# Lab notebook: a nanobody against an Sm domain-containing protein

The target was an Sm domain-containing protein from *Trichonephila*. Every structure and every effect on binding below was computed, a reasonable guess at best, and none was measured.

Target sequence: METGILFANIEKEVLESLLHQRVQINFNFDEKLIFSGYFRSFDAMFNVELTEVVNLYTGNSFGSGKFNGQNILYIRKDPLEYDHFFIRMDKK

Starting nanobody, numbered sequentially along the chain: QVQLQESGGGLVQPGGSLRLSCAASGDISSFKNTGWYRQSPGKQRELVATIISFNITLHVYSVKGRFTISRENAKNAWYLQMNSLKPEDTGVYYCHAKTSGGRSSWGQGTQVTVSS

In silico complex, binder last:
């Protein structure tokens, strides 16, 4: 399974390559804040906008979400395209 | 116990706009969630939009592109800008907060009626 791209110091061109695809993003300060959605845009501060958003920990769905880039740990293309389901890796 | 009070509701024609405000009686800087819910007659109260951890702004499908939640910690307040209103947006709108300790607080509600 490919790991996500570290968001700190991510190059603009790398982030642009993910536009309009379904992605996952997470936050290093709270494991319950992991979201998937279609990556629609980002701004000069690297804040990210997703649509058709799912919180992968709770299963809750939203039409849109905006996420502060300073708090994103990594971003990755949604590797499995699960419809509101996310299978966590086996815990130790 | 923080008290919440909504304002800005009213009667408006389809296609119109309203701005709701939620004023908190105390400091909101530590709140985990600040949001808006609504309840139509005969239905359960439903989430409309929320701001989580100051960093994450979420809107439900039915209001995407029409409503915008915002928050001003310095004023102990958050807002719902409601544009392109439809009759199905009619209901009582409640502000909601979840504190750092996980306790929920609710306003008493403000009526929004979208009708010609």
């Amino acid at each position: 399974m490919e790991t996500g791209i570290l968001f700190a110091n991510i190059e603009k061109e790398v982030l642009e390559s993910l536009l309009h695809q379904r992605v996952q993003i997470n936050f290093n300060f709270d494991e319950k804040l992991i979201f998937s959605g279609y990556f629609r845009s980002f701004d000069a501060m690297f804040n990210v906008e997703l649509t058709e958003v799912v919180n992968l920990y709770t299963g809750n769905s939203f039409g849109s979400g905006k996420f502060n880039g300073q708090n994103i740990l990594y971003i990755r293309k949604d590797p499995l395209e699960y419809d509101h389901f996310f299978i966590r890796m086996d815990k130790k | 116990q923080v008290q919440l009070q909504e304002s800005g509701g009213g009667l408006v024609q389809p296609g119109g706009s309203l701005r709701l405000s939620c004023a908190a009686s105390g400091d909101i800087s530590s709140f985990k969630n600040t949001g808006w819910y609504r309840q139509s007659p005969g239905k359960q109260r439903e989430l409309v939009a929320t701001i989580i951890s100051f960093n994450i702004t979420l809107h439900v499908y039915s209001v995407k592109g029409r409503f915008t939640i915002s928050r001003e910690n310095a004023k102990n307040a958050w807002y719902l800008q409601m544009n392109s209103l439809k009759p199905e947006d009619t209901g009582v709108y409640y502000c909601h907060a979840k504190t750092s300790g996980g306790r929920s607080s609710w306003g008493q509600g403000t009526q929004v009626t979208v009708s010609s």

## CDR2 positions 56 and 58

Design 1 carried L58->Q. In the starting design, the first incumbent, binder residue L58 sat in CDR2 and packed against target residues F35, F62 and F67. There was reason to expect that L58->Q would make binding to the target much weaker. The model did not settle on a placement for Q58, so its new contacts cannot be described. A likely reason is that a polar amide was a poor substitute for a greasy side chain among three phenylalanines. The starting design remained the incumbent.

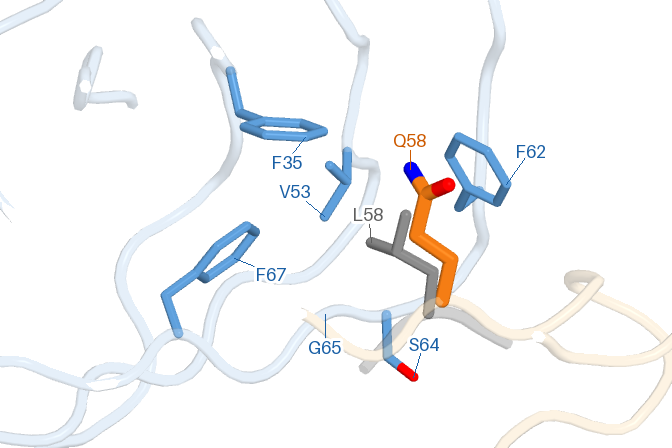
L58->Q with the old side chain in gray, the new one in orange and target residues F35, V53, F62, S64, G65 and F67 in blue, the variant laid onto the earlier design's pose. Here and below, any dashes link polar atoms that lie close in one sampled model; the text follows the consensus of the predictions, so the two can differ.

Design 2 combined I56->L and L58->F. Binder residue I56, also in CDR2, packed on the target's F27, L33, F35 and F67, while L58 covered F35, F62 and F67. With the incumbent as reference, predicted affinity for the target decreased sharply following the pair. Neither new side chain was placed reliably. Both mutations kept the surface hydrophobic, so loss of greasiness could not be the explanation; altered size and shape may have mattered, but the pair did not show which mutation was responsible. The starting design stayed in place.

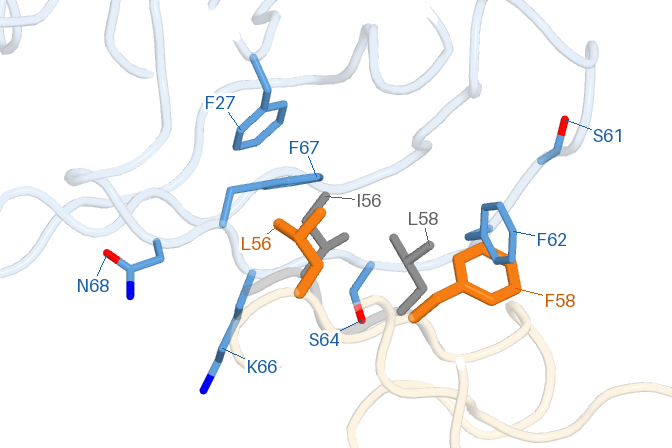
I56->L and L58->F laid onto the earlier design's pose, with target residues F27, S61, F62, S64, K66, F67 and N68.

## The CDR2 stretch from 52 to 57

Design 3 carried I52->L. Binder residue I52, at the start of this CDR2 stretch, packed on the target's L33. With I52->L, the association of this binder with the target was predicted to improve. L52 itself made only slight contact with L33 and F35. The larger changes were nearby: the binder's F54 now packed on F27, L33 and N71, while N55 lost its backbone hydrogen bond with N68, its packing there and its hydrogen bond to N71. The aromatic contacts of F54 may have more than offset those losses. I52->L was carried forward into the new incumbent.

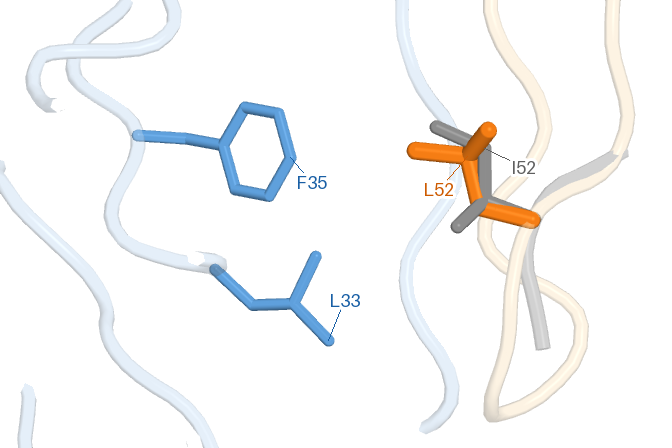
I52->L beside target residues L33 and F35.

Design 4 added I56->R. I56 had been packing on the target's F27, L33, F35 and F67. What I56->R did to predicted binding, relative to the incumbent, was reduce it by a large margin. No dependable position emerged for R56. A long, positively charged side chain was probably unsuited to a site lined with phenylalanine and leucine. The mutation was dropped, and the design with L52 remained the incumbent.

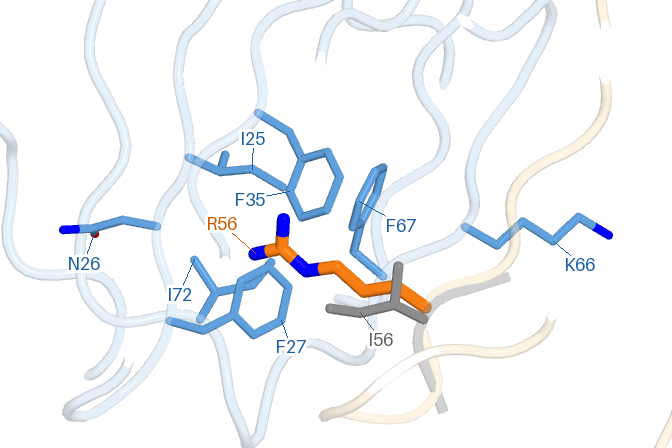
I56->R laid onto the earlier design's pose, with target residues I25, N26, F27, F35, K66, F67 and I72.

Design 5 combined N55->A and T57->A. In the incumbent, N55 had only a marginal contact with the target's K66, whereas T57 held a backbone-to-backbone hydrogen bond with K66. When the two mutations were introduced into the incumbent, predicted binding to the target improved. A55 formed a backbone hydrogen bond with N68 and packed on N71. A57 kept the bond to K66, as a backbone contact can when the side chain is trimmed. Binder residue S53 now packed on F29, while F54 gave up its contacts with F27, L33 and N71. The restored backbone bond at position 55 may have helped, but the two mutations were not separated. Both were carried forward.

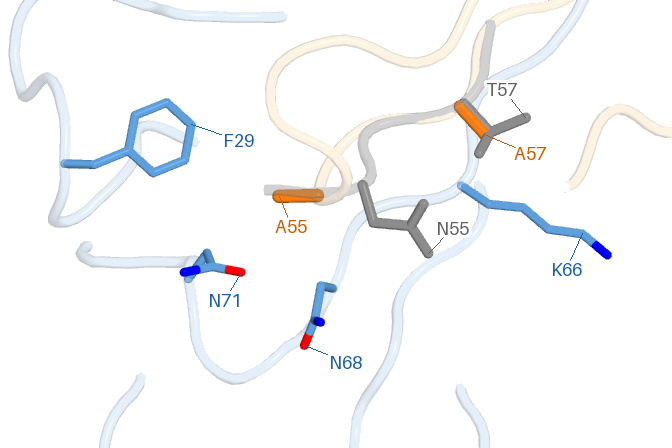
N55->A and T57->A near target residues F29, K66, N68 and N71.

Design 6 carried S53->D. S53, in CDR2, was packing on the target's F29. The S53->D variant looked like a worse binder than the incumbent in the prediction. D53 lost the F29 contact and made only a faint one with N71, on which F54 now packed. A negatively charged side chain was probably a poor partner for the aromatic ring of F29. S53 was retained, along with L52, A55 and A57.

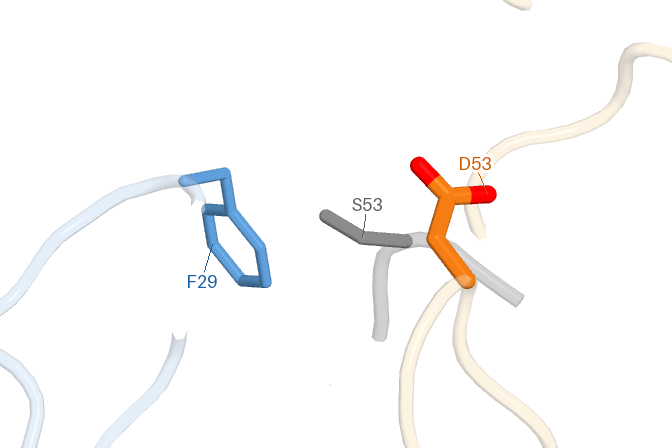
S53->D beside target residue F29.

## CDR2 from 53 to 58

Design 7 carried L58->N. By this stage, L58 was packing on the target's F35 and F62. There was reason to expect that L58->N would make binding to the target much weaker. The model gave no trustworthy placement for N58. As a shorter, polar side chain, asparagine probably could not replace leucine's hydrophobic cover over the two phenylalanines. The incumbent was unchanged.

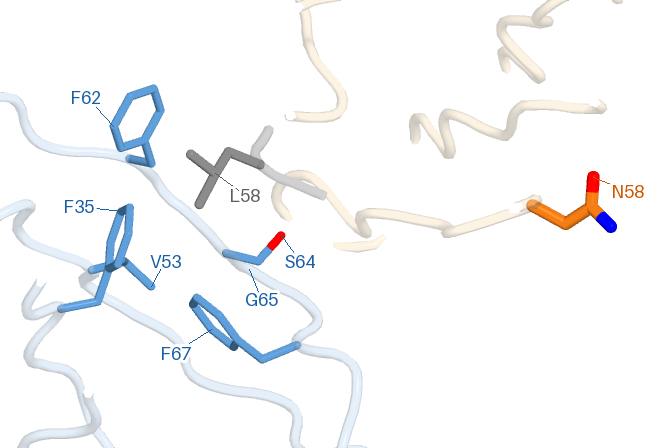
L58->N laid onto the earlier design's pose, with target residues F35, V53, F62, S64, G65 and F67.

Design 8 carried S53->N. S53 was again the residue packing on the target's F29. With the incumbent as reference, predicted affinity for the target increased following S53->N. N53 packed on F29 as serine had, so the listed contacts did not explain the gain. Asparagine is larger than serine and uncharged, and may simply have covered more of the ring. N53 joined L52, A55 and A57 in the new incumbent.

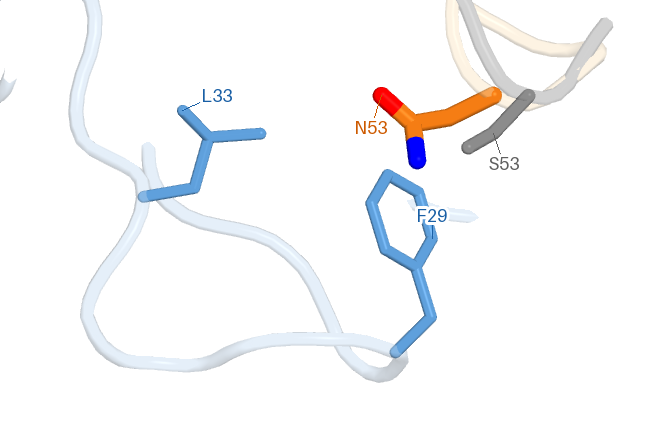
S53->N beside target residues F29 and L33.

Design 9 carried I56->L as a single mutation. In the incumbent, I56 packed on the target's F27, F35 and F67. With I56->L, the association of this binder with the target was predicted to deteriorate badly. L56 had no reliable modelled position. Leucine is as hydrophobic as isoleucine and of the same size, so the difference probably lay in side-chain shape. Here the swap was harmful without any change at position 58. I56 was kept.

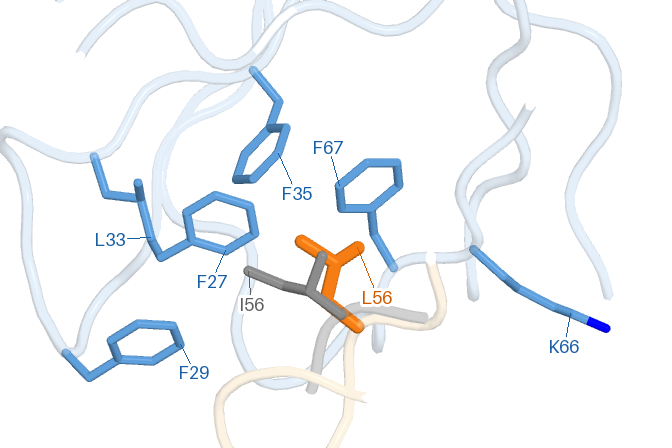
I56->L laid onto the earlier design's pose, with target residues F27, F29, L33, F35, K66 and F67.

Design 10 combined I56->D and A57->D. I56 packed on the target's F27, F35 and F67, and A57 made its backbone hydrogen bond with K66. What the double mutation did to predicted binding, relative to the incumbent, was reduce it drastically. Neither aspartate could be placed with confidence. A charged residue in the phenylalanine-lined site of I56 was a plausible cause, but the contribution of A57->D remained unknown. Neither mutation was adopted.

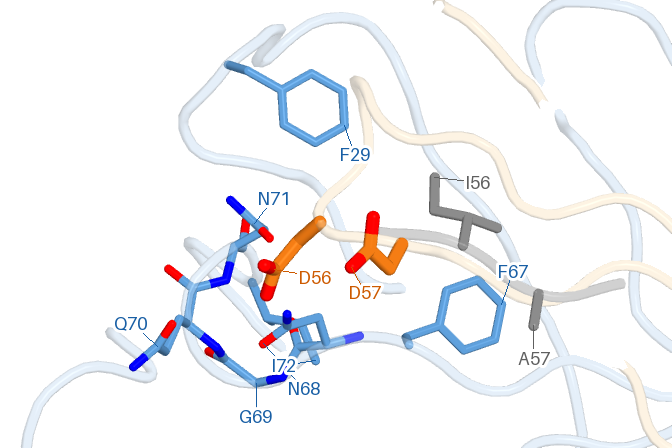
I56->D and A57->D laid onto the earlier design's pose, with target residues F29, F67, N68, G69, Q70, N71 and I72.

Design 11 combined N53->W and L58->F. N53 packed on the target's F29, and L58 on F35 and F62. When the pair was introduced into the incumbent, predicted binding to the target declined severely. The modelled positions of W53 and F58 were both too uncertain to interpret. Both new side chains were larger and aromatic, so excess bulk was a possible reason, though the fault could not be assigned to either one. The incumbent kept N53 and L58.

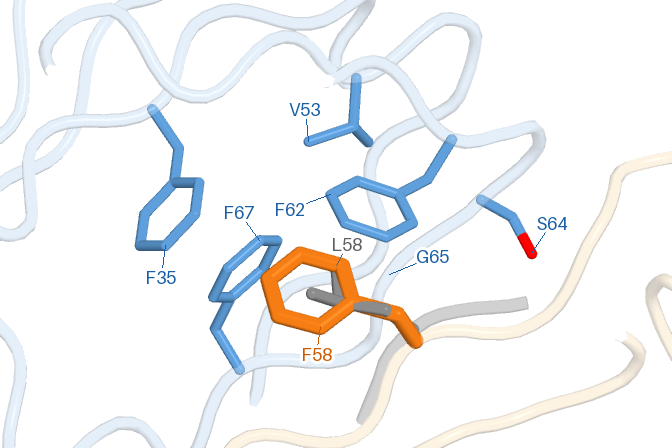
L58->F with target residues F35, V53, F62, S64, G65 and F67.

Design 12 carried L58->I. L58 was still packing on the target's F35 and F62. The L58->I variant looked like a far worse binder than the incumbent in the prediction. I58 could not be located reliably. Since isoleucine matches leucine in size and hydrophobicity, its different branching was the likeliest source of trouble. L58 stayed.

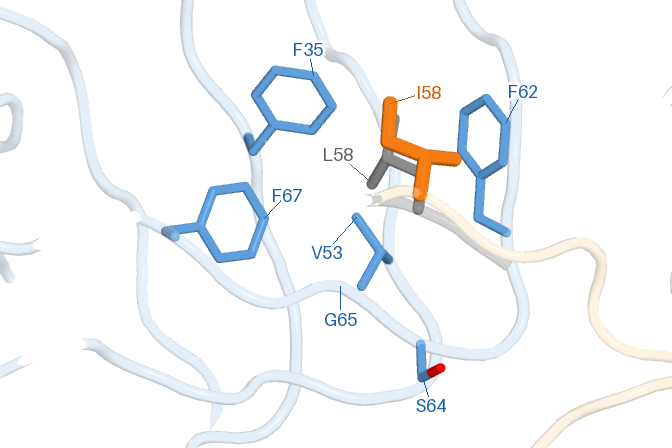
L58->I laid onto the earlier design's pose, with target residues F35, V53, F62, S64, G65 and F67.

## CDR3, then the CDR2 stretch from 55 to 59

Design 13 combined K98->Q and S100->A. Both binder residues sat in CDR3, and neither had a steady contact with the target. There was reason to expect that the pair would make binding to the target neither stronger nor weaker. Q98 and A100 also lacked steady target contacts, which probably explains the small effect of changing charge and polarity there. The pair was not carried forward.

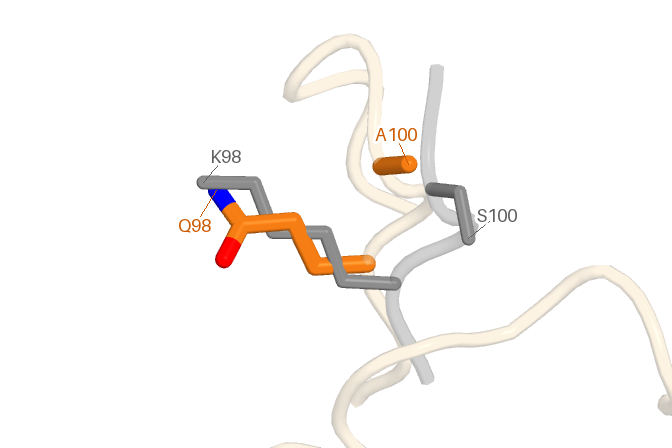
K98->Q and S100->A in CDR3, with no target residue close enough to be drawn.

Design 14 carried L58->D. L58 supplied packing against the target's F35 and F62. With the incumbent as reference, predicted affinity for the target decreased greatly following L58->D. D58 had no well-defined modelled contacts. Putting a negative charge against two phenylalanines was probably unfavorable. The incumbent again kept leucine.

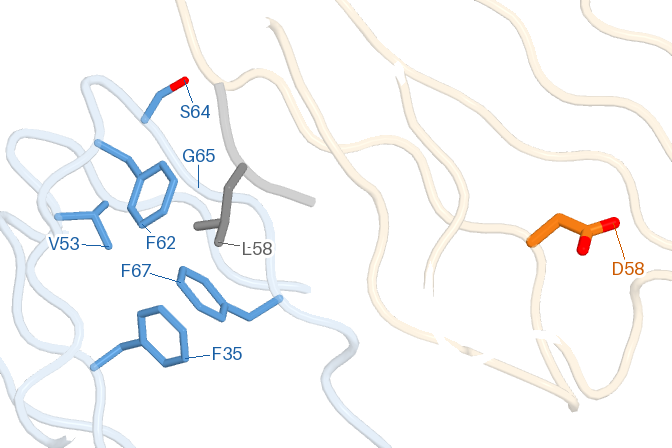
L58->D laid onto the earlier design's pose, with target residues F35, V53, F62, S64, G65 and F67.

Design 15 carried H59->R. H59, near the end of CDR2, made backbone-to-backbone hydrogen bonds with the target's G63 and S64. With H59->R, the association of this binder with the target was predicted to deteriorate. R59 kept those backbone bonds and even added a hydrogen bond to S64, so the contacts did not explain the loss. H59 was retained.

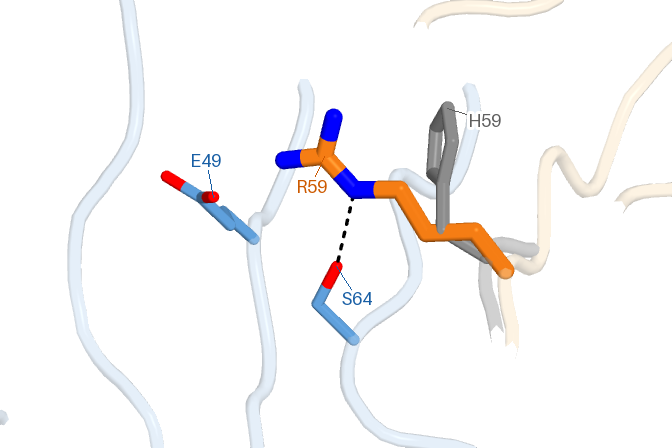
H59->R beside target residues E49 and S64.

Design 16 combined A55->Y and L58->V. A55 made a backbone hydrogen bond with the target's N68 and packed on N71; L58 packed on F35 and F62. What the pair did to predicted binding, relative to the incumbent, was reduce it heavily. Neither Y55 nor V58 had a dependable placement. Tyrosine was much bulkier than alanine, and valine smaller than leucine, so either change in size could have contributed. The incumbent was left unchanged.

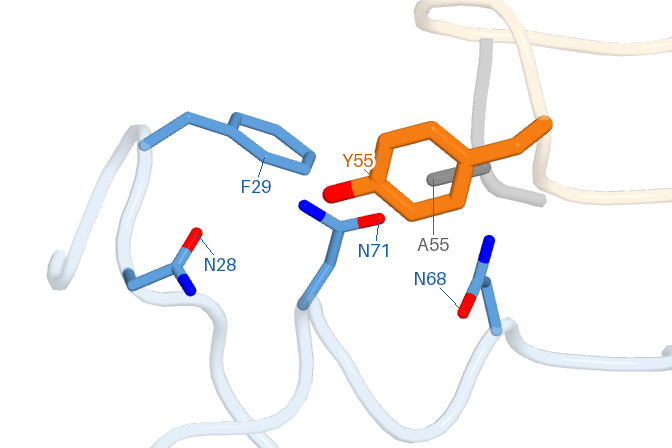
A55->Y laid onto the earlier design's pose, with target residues N28, F29, N68 and N71.

The overall best was therefore Design 8, combining I52->L, S53->N, N55->A and T57->A. It was predicted to bind far better than the starting design.

Final nanobody sequence: QVQLQESGGGLVQPGGSLRLSCAASGDISSFKNTGWYRQSPGKQRELVATILNFAIALHVYSVKGRFTISRENAKNAWYLQMNSLKPEDTGVYYCHAKTSGGRSSWGQGTQVTVSS

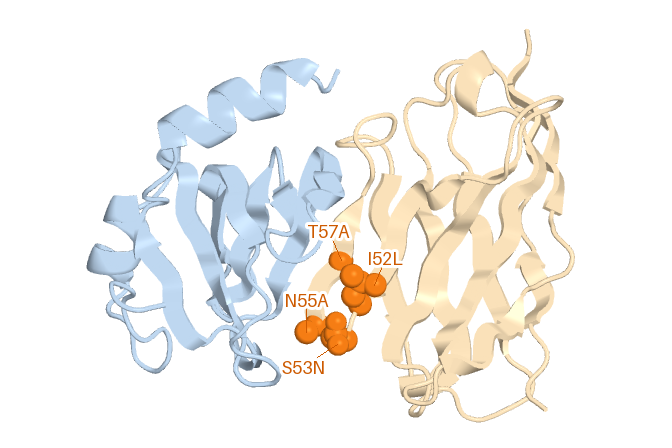
The whole final complex, with the target in pale blue, the binder in pale orange and the side chains that differ from the start as orange spheres.

## What this target wants from a binder

The predictions favored a CDR2-centered interface with two exacting hydrophobic positions. I56 faced the target's F27, F35 and F67, and L58 faced F35 and F62. At 56, isoleucine was preferred; leucine and arginine each failed alone. At 58, leucine was preferred; glutamine, asparagine, aspartate and isoleucine each failed alone. Phenylalanine and valine appeared there only in losing pairs, so their own effects remained uncertain. The advice is to match shape as well as hydrophobicity, and to avoid charge at either position.

Beside F29, the predictions favored a modest, uncharged polar residue at 53: asparagine over serine, and serine over aspartate. Tryptophan was doubtful, having been tested only with L58->F. Leucine was favored over isoleucine at 52, although its own contacts were slight.

Backbone pairing formed the other part of the interface. Alanine at 55 and 57 was compatible with hydrogen bonds to N68 and K66, but its benefit was established only for the pair. Tyrosine at 55 and aspartate at 57 also remained unresolved, each having been tested alongside another change. At 59, histidine was favored over arginine, even though both kept the backbone bonds to G63 and S64: an extra hydrogen bond did not guarantee a better prediction.

Framework residues Y61, packing on E52, S61, F62 and G63, and K64, packing on T51 and G63, completed the modelled contact surface. Neither was varied, so keeping them is a cautious choice rather than a tested rule. The CDR3 pair at 98 and 100 offered little leverage in this pose.